The target is TATA-box-binding protein C from Halobacteria.

Target sequence: MVEIVNIVASGHVGRELDLVALQSDLDAHERVYEPERFPGLQLRFEEGSAVLILYSSGSYSIMGAKSEEELENIYIALSEAVGDLGVDIIDTGKRPEVQNLICRADIRREVDLSALSVGLGLENVEYEPEQSPFLFYWPEELDCLITIPSNGAVSITGIETMGEAEQAFAHLQNRIEELFQQE

Starting binder sequence: DFIEKLLEKAKSPKQAYQAVFAVLLYVTDEEIKENAEYILEKLKELEDKDEDREKIEMAKEIIKKYL

The predicted pose of the binder on its target:
């Protein structure tokens, strides 16, 4: 079964914003604004929630959400918080659009990564066990990166839909069955 | 260093973008900080060659938080 671990989304509120004023006045659980280090205002509306990064241009990113419902709730929270300060973004804002999913899946078996790297094709993988316990695999057939530890708990990055994540996992399972079933 | 080898293996800006998210998922914040300038330079090197500019800019902004 493929699970979403993280959603990265973006949008914009449709107007320029005074981040210094918002850092001072905006009601959020956490507010971080250090423009000498990072130009965005970082917001969390609940402890442990995804972070929303807001730029003075009105562009924003949301990182760490687990569902589209969570994305929508964070946008609503932003809209309410700025609305309490007299800033209305209901008519000007664009709601979050998913830009990247990070998913995980479990092969439910131990995998010999050295053998797998040869079988998948050395030009398609990066595997240096002296430096990392992970095999990194870019399938020629798919537009994603699959990160594979020997315990079989893989991750899939660079996809935008659950369908793409499921295709990537099925591809890997088929390649593993082909490579190790013919011994 | 596997971060350097992973990013050198990426054949396109999109593969580099995908690799950045794997790095963020599995690598400590200190190790990301030590490699942040390299990662940013690699992303910049690939930016001019691809249609995925928006995704590359997002990756760069994330890594800049570690500078």
């Amino acid at each position: 079964m493929v699970e979403i671990v993280n959603i990265v989304a973006s949008g914009h509120v449709g107007r320029e914003l005074d981040l210094v004023a918002l850092q001072s006045d905006l009601d959020a659980h956490e507010r971080v604004y250090e423009p000498e280090r990072f130009p965005g205002l970082q917001l969390r509306f609940e402890e442990g929630s995804a972070v929303l990064i807001l730029y003075s241009s009105g562009s924003y990113s949301i990182m760490g959400a687990k569902s589209e419902e969570e994305l929508e709730n964070i946008y609503i929270a932003l809209s309410e918080a700025v609305g309490d300060l007299g800033v209305d973004i209901i008519d000007t804002g664009k709601r979050p659009e998913v830009q990247n999913l990070i998913c995980r899946a479990d092969i439910r078996r131990e995998v010999d990564l050295s053998a797998l790297s040869v079988g998948l094709g050395l030009e398609n993988v990066e595997y240096e066990p002296e430096q990392s316990p992970f095999l990194f695999y870019w399938p020629e057939e798919l537009d994603c990166l699959i990160t594979i530890p020997s315990n079989g708990a893989v991750s899939i990055t660079g996809i935008e839909t659950m369908g793409e994540a499921e295709q990537a996992f099925a591809h890997l399972q088929n390649r593993i069955e082909e490579l190790f079933q013919q011994e | 260093d596997f971060i350097e080898k992973l990013l050198e293996k990426a054949k396109s800006p999109k593969q580099a973008y995908q690799a950045v998210f794997a790095v963020l998922l599995y690598v400590t914040d200190e190790e990301i900080k030590e490699n942040a300038e390299y990662i940013l330079e690699k992303l910049k090197e690939l930016e001019d060659k691809d249609e995925d500019r928006e995704k590359i800019e997002m990756a760069k902004e994330i890594i800049k938080k570690y500078l």

All structures here are modeled, and every effect on binding is a prediction drawn from them, not a measurement.

Evaluated Ala22Leu + Glu61Lys. This binder is predicted to bind far more weakly than the starting design. In that design, Ala22 on helix 2 rests against target Phe136, and Glu61 on helix 4 only grazes target Phe38 and Tyr55. The variant cannot be placed reliably on the target, so no new contacts explain the loss, and neither substitution can be singled out.

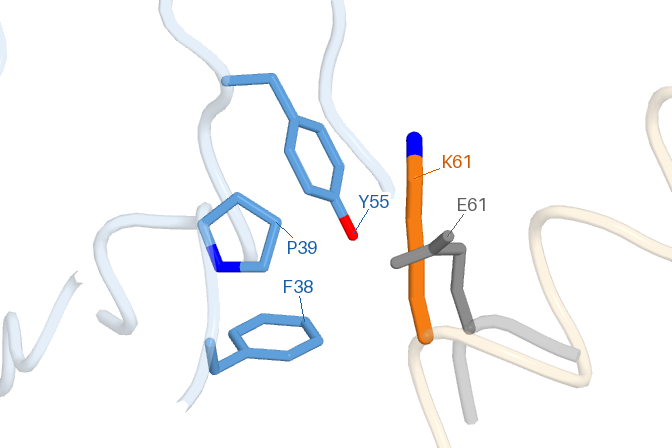
Glu61Lys near target Phe38, Pro39 and Tyr55, with the old side chain in gray, the new one in orange and target residues in blue. Only one of the repeated predictions is pictured each time, with dashes for its possible hydrogen bonds; some don't hold up in repeat predictions, and the text doesn't count them.

Variant Leu6Ile + Lys14Val. Predicted outcome: loss of affinity. On helix 1, Ile6 keeps the leucine's contacts with target Phe136 and Trp138 but misses Glu126. On helix 2, Lys14 forms a salt bridge with target Asp143, which the short, uncharged valine cannot replace. Binder Phe2 and Lys9 also lose hydrogen bonds, suggesting that helix 1 sits less securely. The starting design remains the best so far.

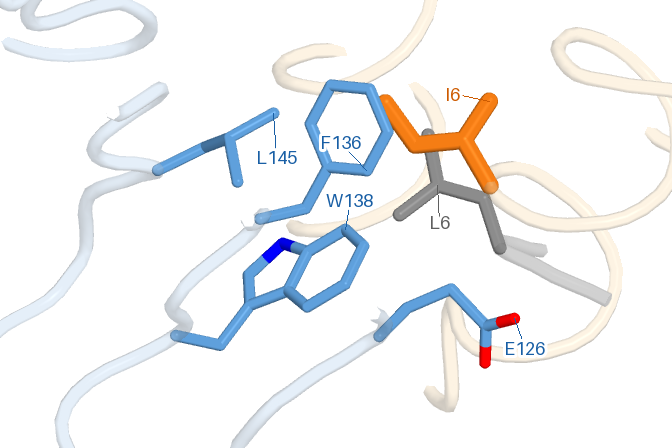
Leu6Ile with target Glu126, Phe136, Trp138 and Leu145.

Note: Asp1Glu + Tyr17Phe is expected to weaken the complex with the target. At the binder's N-terminus, Glu1 hydrogen bonds to target Gln131, replacing a bond made by the backbone of Asp1. Phe17, on helix 2, lies against target Asn100 just as the tyrosine does. These local changes explain little, although binder Leu6, Ala10 and Gln18 lose contacts with target Glu126, Trp138 and Thr157, respectively. The variant is dropped.

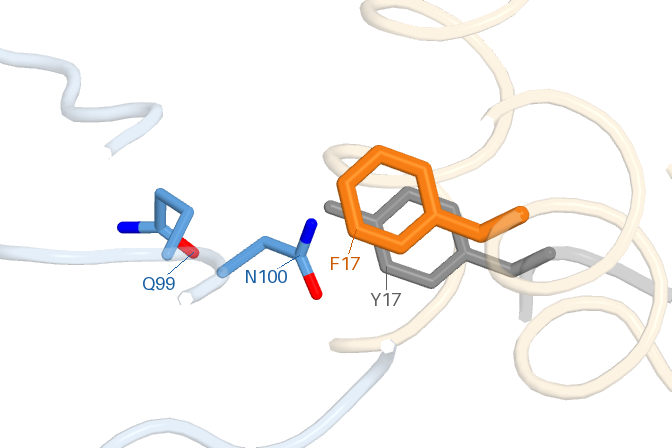
Tyr17Phe beside target Gln99 and Asn100.

Glu54Tyr + Glu61Tyr is a large predicted loss for binding. Both helix 4 glutamates make only glancing contact with the target. Tyr54 reaches target Ser59, while Tyr61 spreads over target Phe38, Ile53 and Met63 and hydrogen bonds to Gln42. Binder Met58, however, comes away from target Gln99. The two rings may displace the helix, but the added contacts do not account for so large a loss. Neither tyrosine is kept.

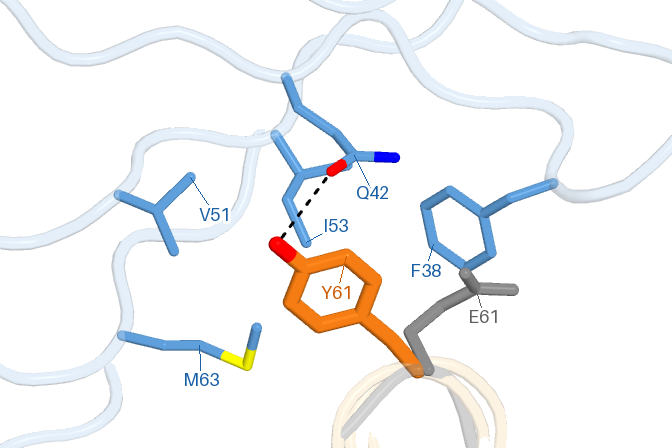
Glu61Tyr with target Phe38, Gln42, Val51, Ile53 and Met63, the old binder laid onto the new pose.

Evaluated Tyr17His + Glu61Lys. Predicted binding is much weaker than for the best design so far. The tyrosine resting on target Asn100 becomes a smaller, more polar ring, and the charge near target Phe38 and Tyr55 is reversed. No dependable model of the complex emerges. Lys61 is shared with the first variant, but it has a partner substitution each time, so the cause stays open. The starting design stands.

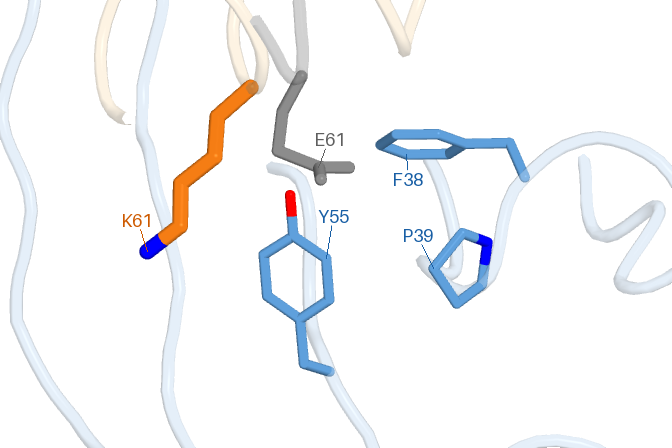
Glu61Lys near target Phe38, Pro39 and Tyr55.

Variant Lys9Tyr + Lys14His. Predicted outcome: lower affinity. Lys9, on helix 1, lies along target Trp138 and donates hydrogen bonds to the backbone of target Leu122 and Val125. Tyr9 gives up those bonds, contacting target Glu126, Phe136 and Trp138 and hydrogen bonding to Glu128. His14 hydrogen bonds to target Asp143 without forming the salt bridge. The rings seem to be poor replacements for flexible, charged side chains here, and both lysines stay.

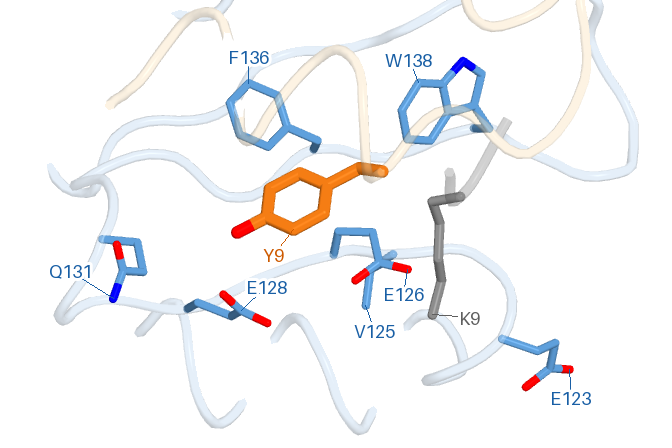
Lys9Tyr with target Glu123, Val125, Glu126, Glu128, Phe136 and Trp138.

Note: Met58Thr + Lys65Val is expected to weaken the complex. On helix 4, Met58 reaches target Val8 and Gln99, whereas the shorter, polar threonine has no lasting contact. Val65 settles against target Ile53, which the lysine only brushes. Farther away, binder Phe2 and Lys9 lose hydrogen bonds to target Gln131 and Leu122. The new hydrophobic contact apparently does not cover these losses, and the variant is set aside.

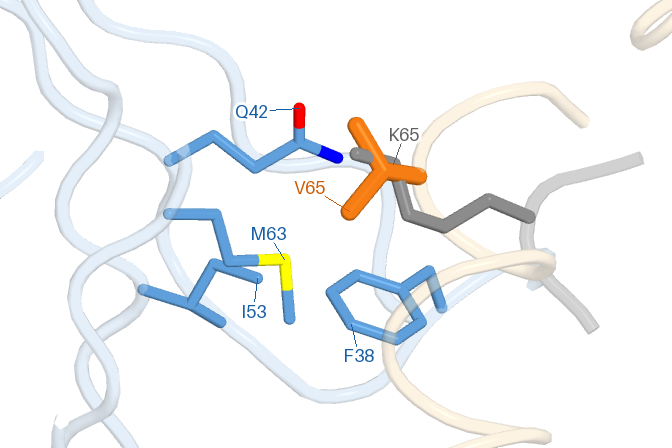
Lys65Val among target Phe38, Gln42, Ile53 and Met63.

Leu6Val + Lys9Gln is a predicted loss for binding. Like isoleucine, Val6 holds target Phe136 and Trp138 but not Glu126. Gln9 touches target Glu126 and Trp138 without making the lysine's hydrogen bonds to the target backbone. Binder Lys5 gains a salt bridge with target Glu126, but binder Ala10 leaves Trp138 and Phe2 loses its bond to Gln131. Shorter side chains probably fit this acidic, aromatic edge less well. Nothing is carried forward.

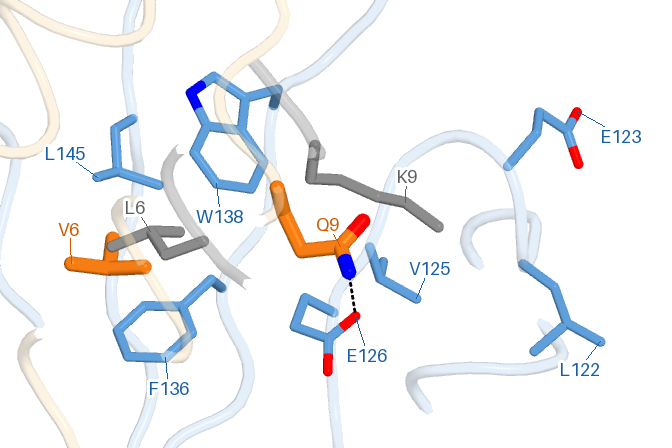
Leu6Val and Lys9Gln with target Leu122, Glu123, Val125, Glu126, Phe136 and Trp138.

Evaluated Lys14Glu + Glu61Gln. This binder is computed to bind more weakly than the best design so far. Glu14 puts a negative charge where target Asp143 previously had a positive partner, and the salt bridge disappears. Gln61 is as peripheral as the glutamate it replaces. Binder Lys55 also loses its hydrogen bond to the backbone of target Gln99. The charge reversal is a plausible cause, though it is not tested alone, and the starting design stays.

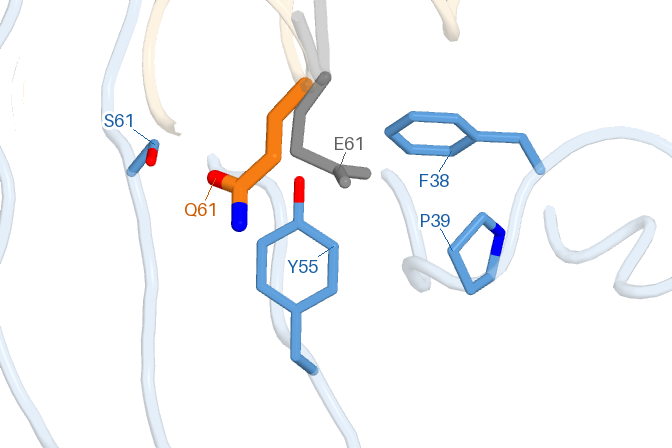
Glu61Gln near target Phe38, Pro39, Tyr55 and Ser61.

Variant Leu25Tyr + Tyr38Phe. Predicted outcome: gain of affinity. On helix 2, Leu25 hardly reaches target Ile102 and Ser155. The longer tyrosine lies against Val5 and Ile102, covering hydrophobic surface on the target's strands. Binder position 38, on helix 3, has no consistent target contact as either residue. The contacts point toward Tyr25, although an indirect effect of the other substitution cannot be excluded. Binder Ala22 loses touch with target Phe136. This becomes the best design so far.

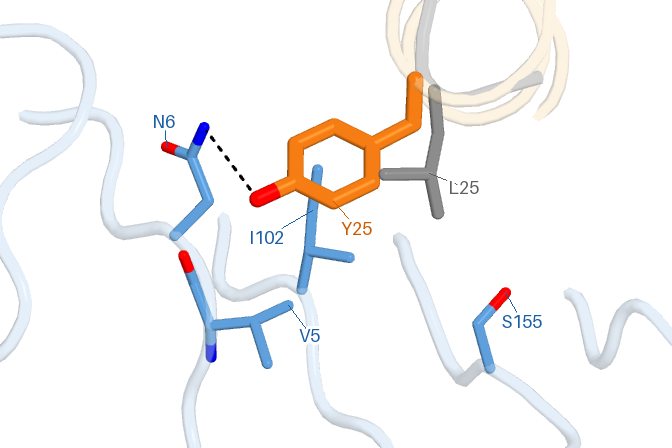
Leu25Tyr with target Val5, Asn6, Ile102 and Ser155.

Note: Lys9Ile + Tyr17Val is expected to weaken the complex relative to the new best design. Ile9 contacts target Glu126, Phe136 and Trp138, but its hydrocarbon side chain cannot hydrogen bond to the backbone of Leu122. Val17 scarcely reaches target Asn100, where the tyrosine sits firmly. Binder Leu6 and Ala10 also lose contacts. As before, removing Lys9 seems to rearrange helix 1, and the variant is not kept.

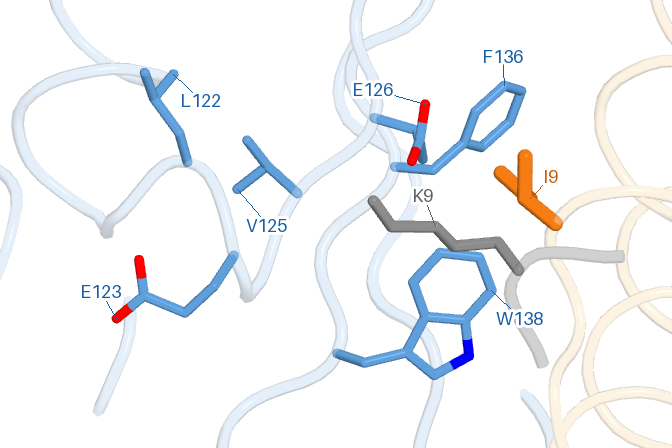
Lys9Ile with target Leu122, Glu123, Val125, Glu126, Phe136 and Trp138.

Asp1Ser + Glu61Lys is a predicted gain for binding. Ser1 loses the backbone hydrogen bond to target Gln131 and only skims that residue, while Lys61 now lies against target Tyr55. A lysine's long aliphatic stem suits an aromatic neighbor, and both substitutions remove negative charge facing an acidic target, which may help. The earlier Lys61 variants had different partners and lacked Leu25Tyr + Tyr38Phe, so its effect appears to depend on context. Both substitutions are carried forward.

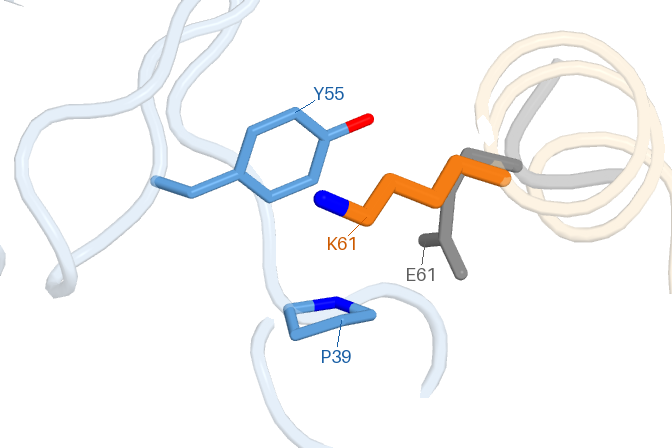
Glu61Lys beside target Pro39 and Tyr55.

Evaluated Phe2Leu + Ala22Gly. This binder is predicted to bind far more weakly than the best design so far. Phe2, at the start of helix 1, contacts target Gln131, Ser132 and Phe136, and its backbone hydrogen bonds to Gln131. Leu2 retains only Phe136. Gly22 gives up the alanine's faint contacts with target Leu145 and Thr147, and glycine tends to destabilize helices. Lost aromatic surface and a looser helix 2 could both contribute. The variant is dropped.

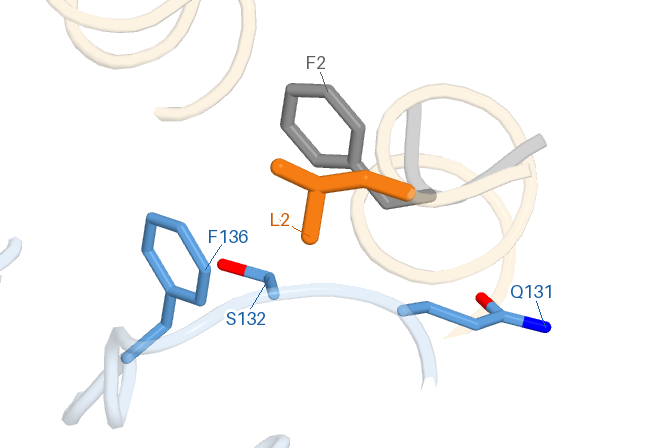
Phe2Leu with target Gln131, Ser132 and Phe136.

Variant Ala19Ile + Ala22Phe. Predicted outcome: essentially no change in affinity. Both helix 2 alanines sit just short of the target. Ile19 reaches target Trp138, and Phe22 reaches Phe136 and Thr147. In exchange, binder Leu6 leaves Trp138, and binder Lys9 loses target Glu123 and its hydrogen bond to Leu122. Gains on helix 2 appear to be offset on helix 1, so the best design so far is unchanged.

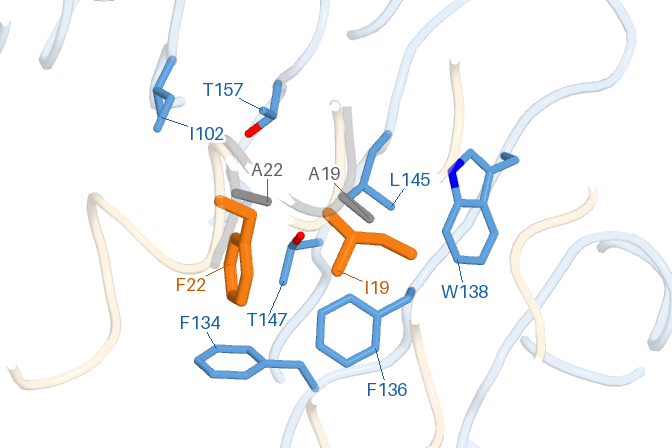
Ala19Ile and Ala22Phe with target Phe134, Phe136, Trp138, Leu145, Thr147 and Thr157.

Note: Ala10Ser + Phe21Trp is expected to weaken the complex greatly. Ala10, in the loop after helix 1, rests on target Trp138, and the more polar serine largely loses that contact. On helix 2, Trp21 meets the same target residues as the phenylalanine, Val8 and Asn100. Binder Gln18 trades its hydrogen bond to target Trp138 for one to Thr157, and binder Tyr25 leaves target Asn6. The bulkier ring may shift helix 2, but the contacts only partly explain a loss this large. Neither substitution is kept.

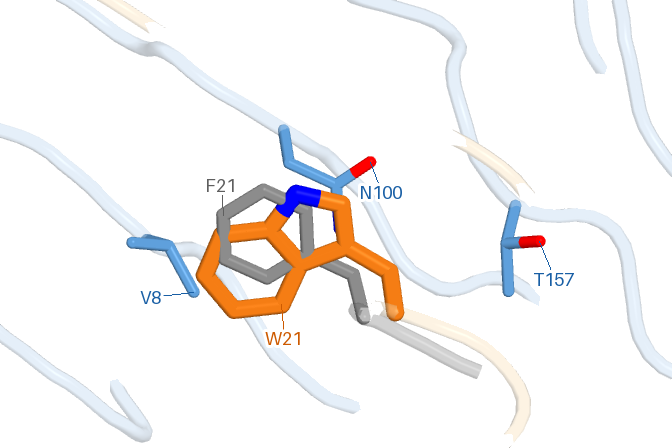
Phe21Trp with target Val8, Asn100 and Thr157.

Ala19Leu + Lys65Arg is a large predicted loss for binding. Leu19 presses against target Trp138 and Leu145. Arg65 extends the lysine's contact with target Phe38 to Ile53 and Met63 and hydrogen bonds to Gln42, but it brings its positive charge close to target Arg44. As with Ile19, binder Leu6 leaves Trp138 and Lys9 loses its bond to Leu122, and binder Phe2 loses its bond to Gln131 too. Crowding around Trp138, compounded by charge repulsion, is a possible explanation. The variant is discarded.

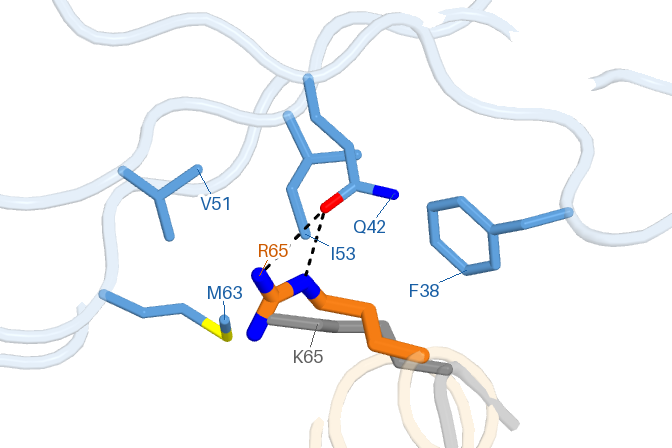
Lys65Arg among target Phe38, Gln42, Val51, Ile53 and Met63.

Evaluated Ala22Leu + Met58Val. This binder is predicted to bind more strongly than the best design so far. Leu22 fills space that the alanine leaves open, contacting target Phe136, Leu145 and Thr157. Val58 keeps target Gln99 but lets go of Val8, while binder Glu54 and Lys55 gain contacts with target Gln99 and Glu160. Binder Gln18 loses a hydrogen bond to target Asp143, and binder Tyr26 leaves Thr147. Better hydrophobic filling and a resettled helix 4 may both help. Leu22 also appeared in the first variant, so its surroundings seem to matter. Both substitutions are kept.

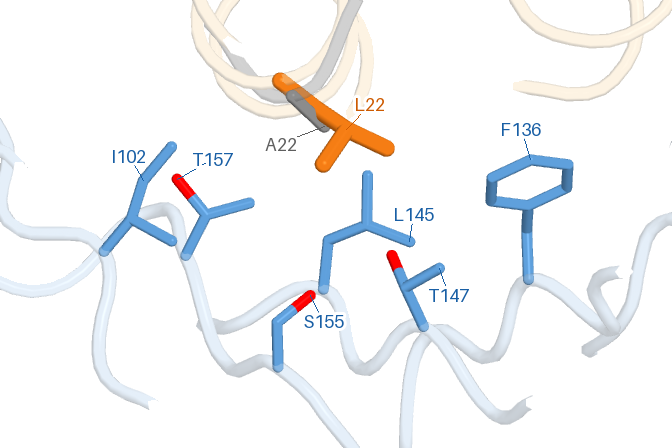
Ala22Leu with target Ile102, Phe136, Leu145, Thr147, Ser155 and Thr157.

This variant is the best design overall. It carries Asp1Ser + Ala22Leu + Leu25Tyr + Tyr38Phe + Met58Val + Glu61Lys, has a confidently modeled interface, and is predicted to bind far more strongly than the starting design.

Final binder sequence: SFIEKLLEKAKSPKQAYQAVFLVLYYVTDEEIKENAEFILEKLKELEDKDEDREKIEVAKKIIKKYL

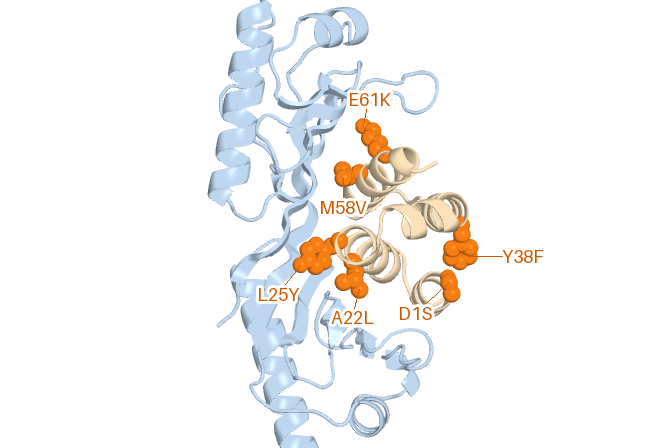
The final complex, with the target in pale blue, the binder in pale orange and the side chains that differ from the start as orange spheres.

Because substitutions come in pairs, preferences at single positions are inferences. The predictions favor a binder that surrounds target Phe136 and Trp138 with an aromatic ring at position 2, leucine at 6 and alanine at 10. They favor lysine at 9 to reach the target backbone at Leu122, and lysine at 14 to pair with target Asp143. Along helix 2, the favored design has polar Gln18 bonding to the target backbone, with Phe21, a medium hydrophobic side chain at 22 and an aromatic one at 25 covering the target's strands. On helix 4, it has Lys55 paired with target Glu160, a nonpolar residue at 58 against target Gln99, and lysines at 61 and 65 against target Tyr55 and Phe38.

The predictions argue against replacing binder Lys9 or Lys14, shrinking Phe2, or putting glycine at 22. They also discourage tryptophan at 21, paired tyrosines at 54 and 61, and an arginine at 65 that approaches target Arg44. Extra bulk at 19 brings no predicted benefit: added contacts seem to pay only when helix 1 keeps its hold around target Trp138.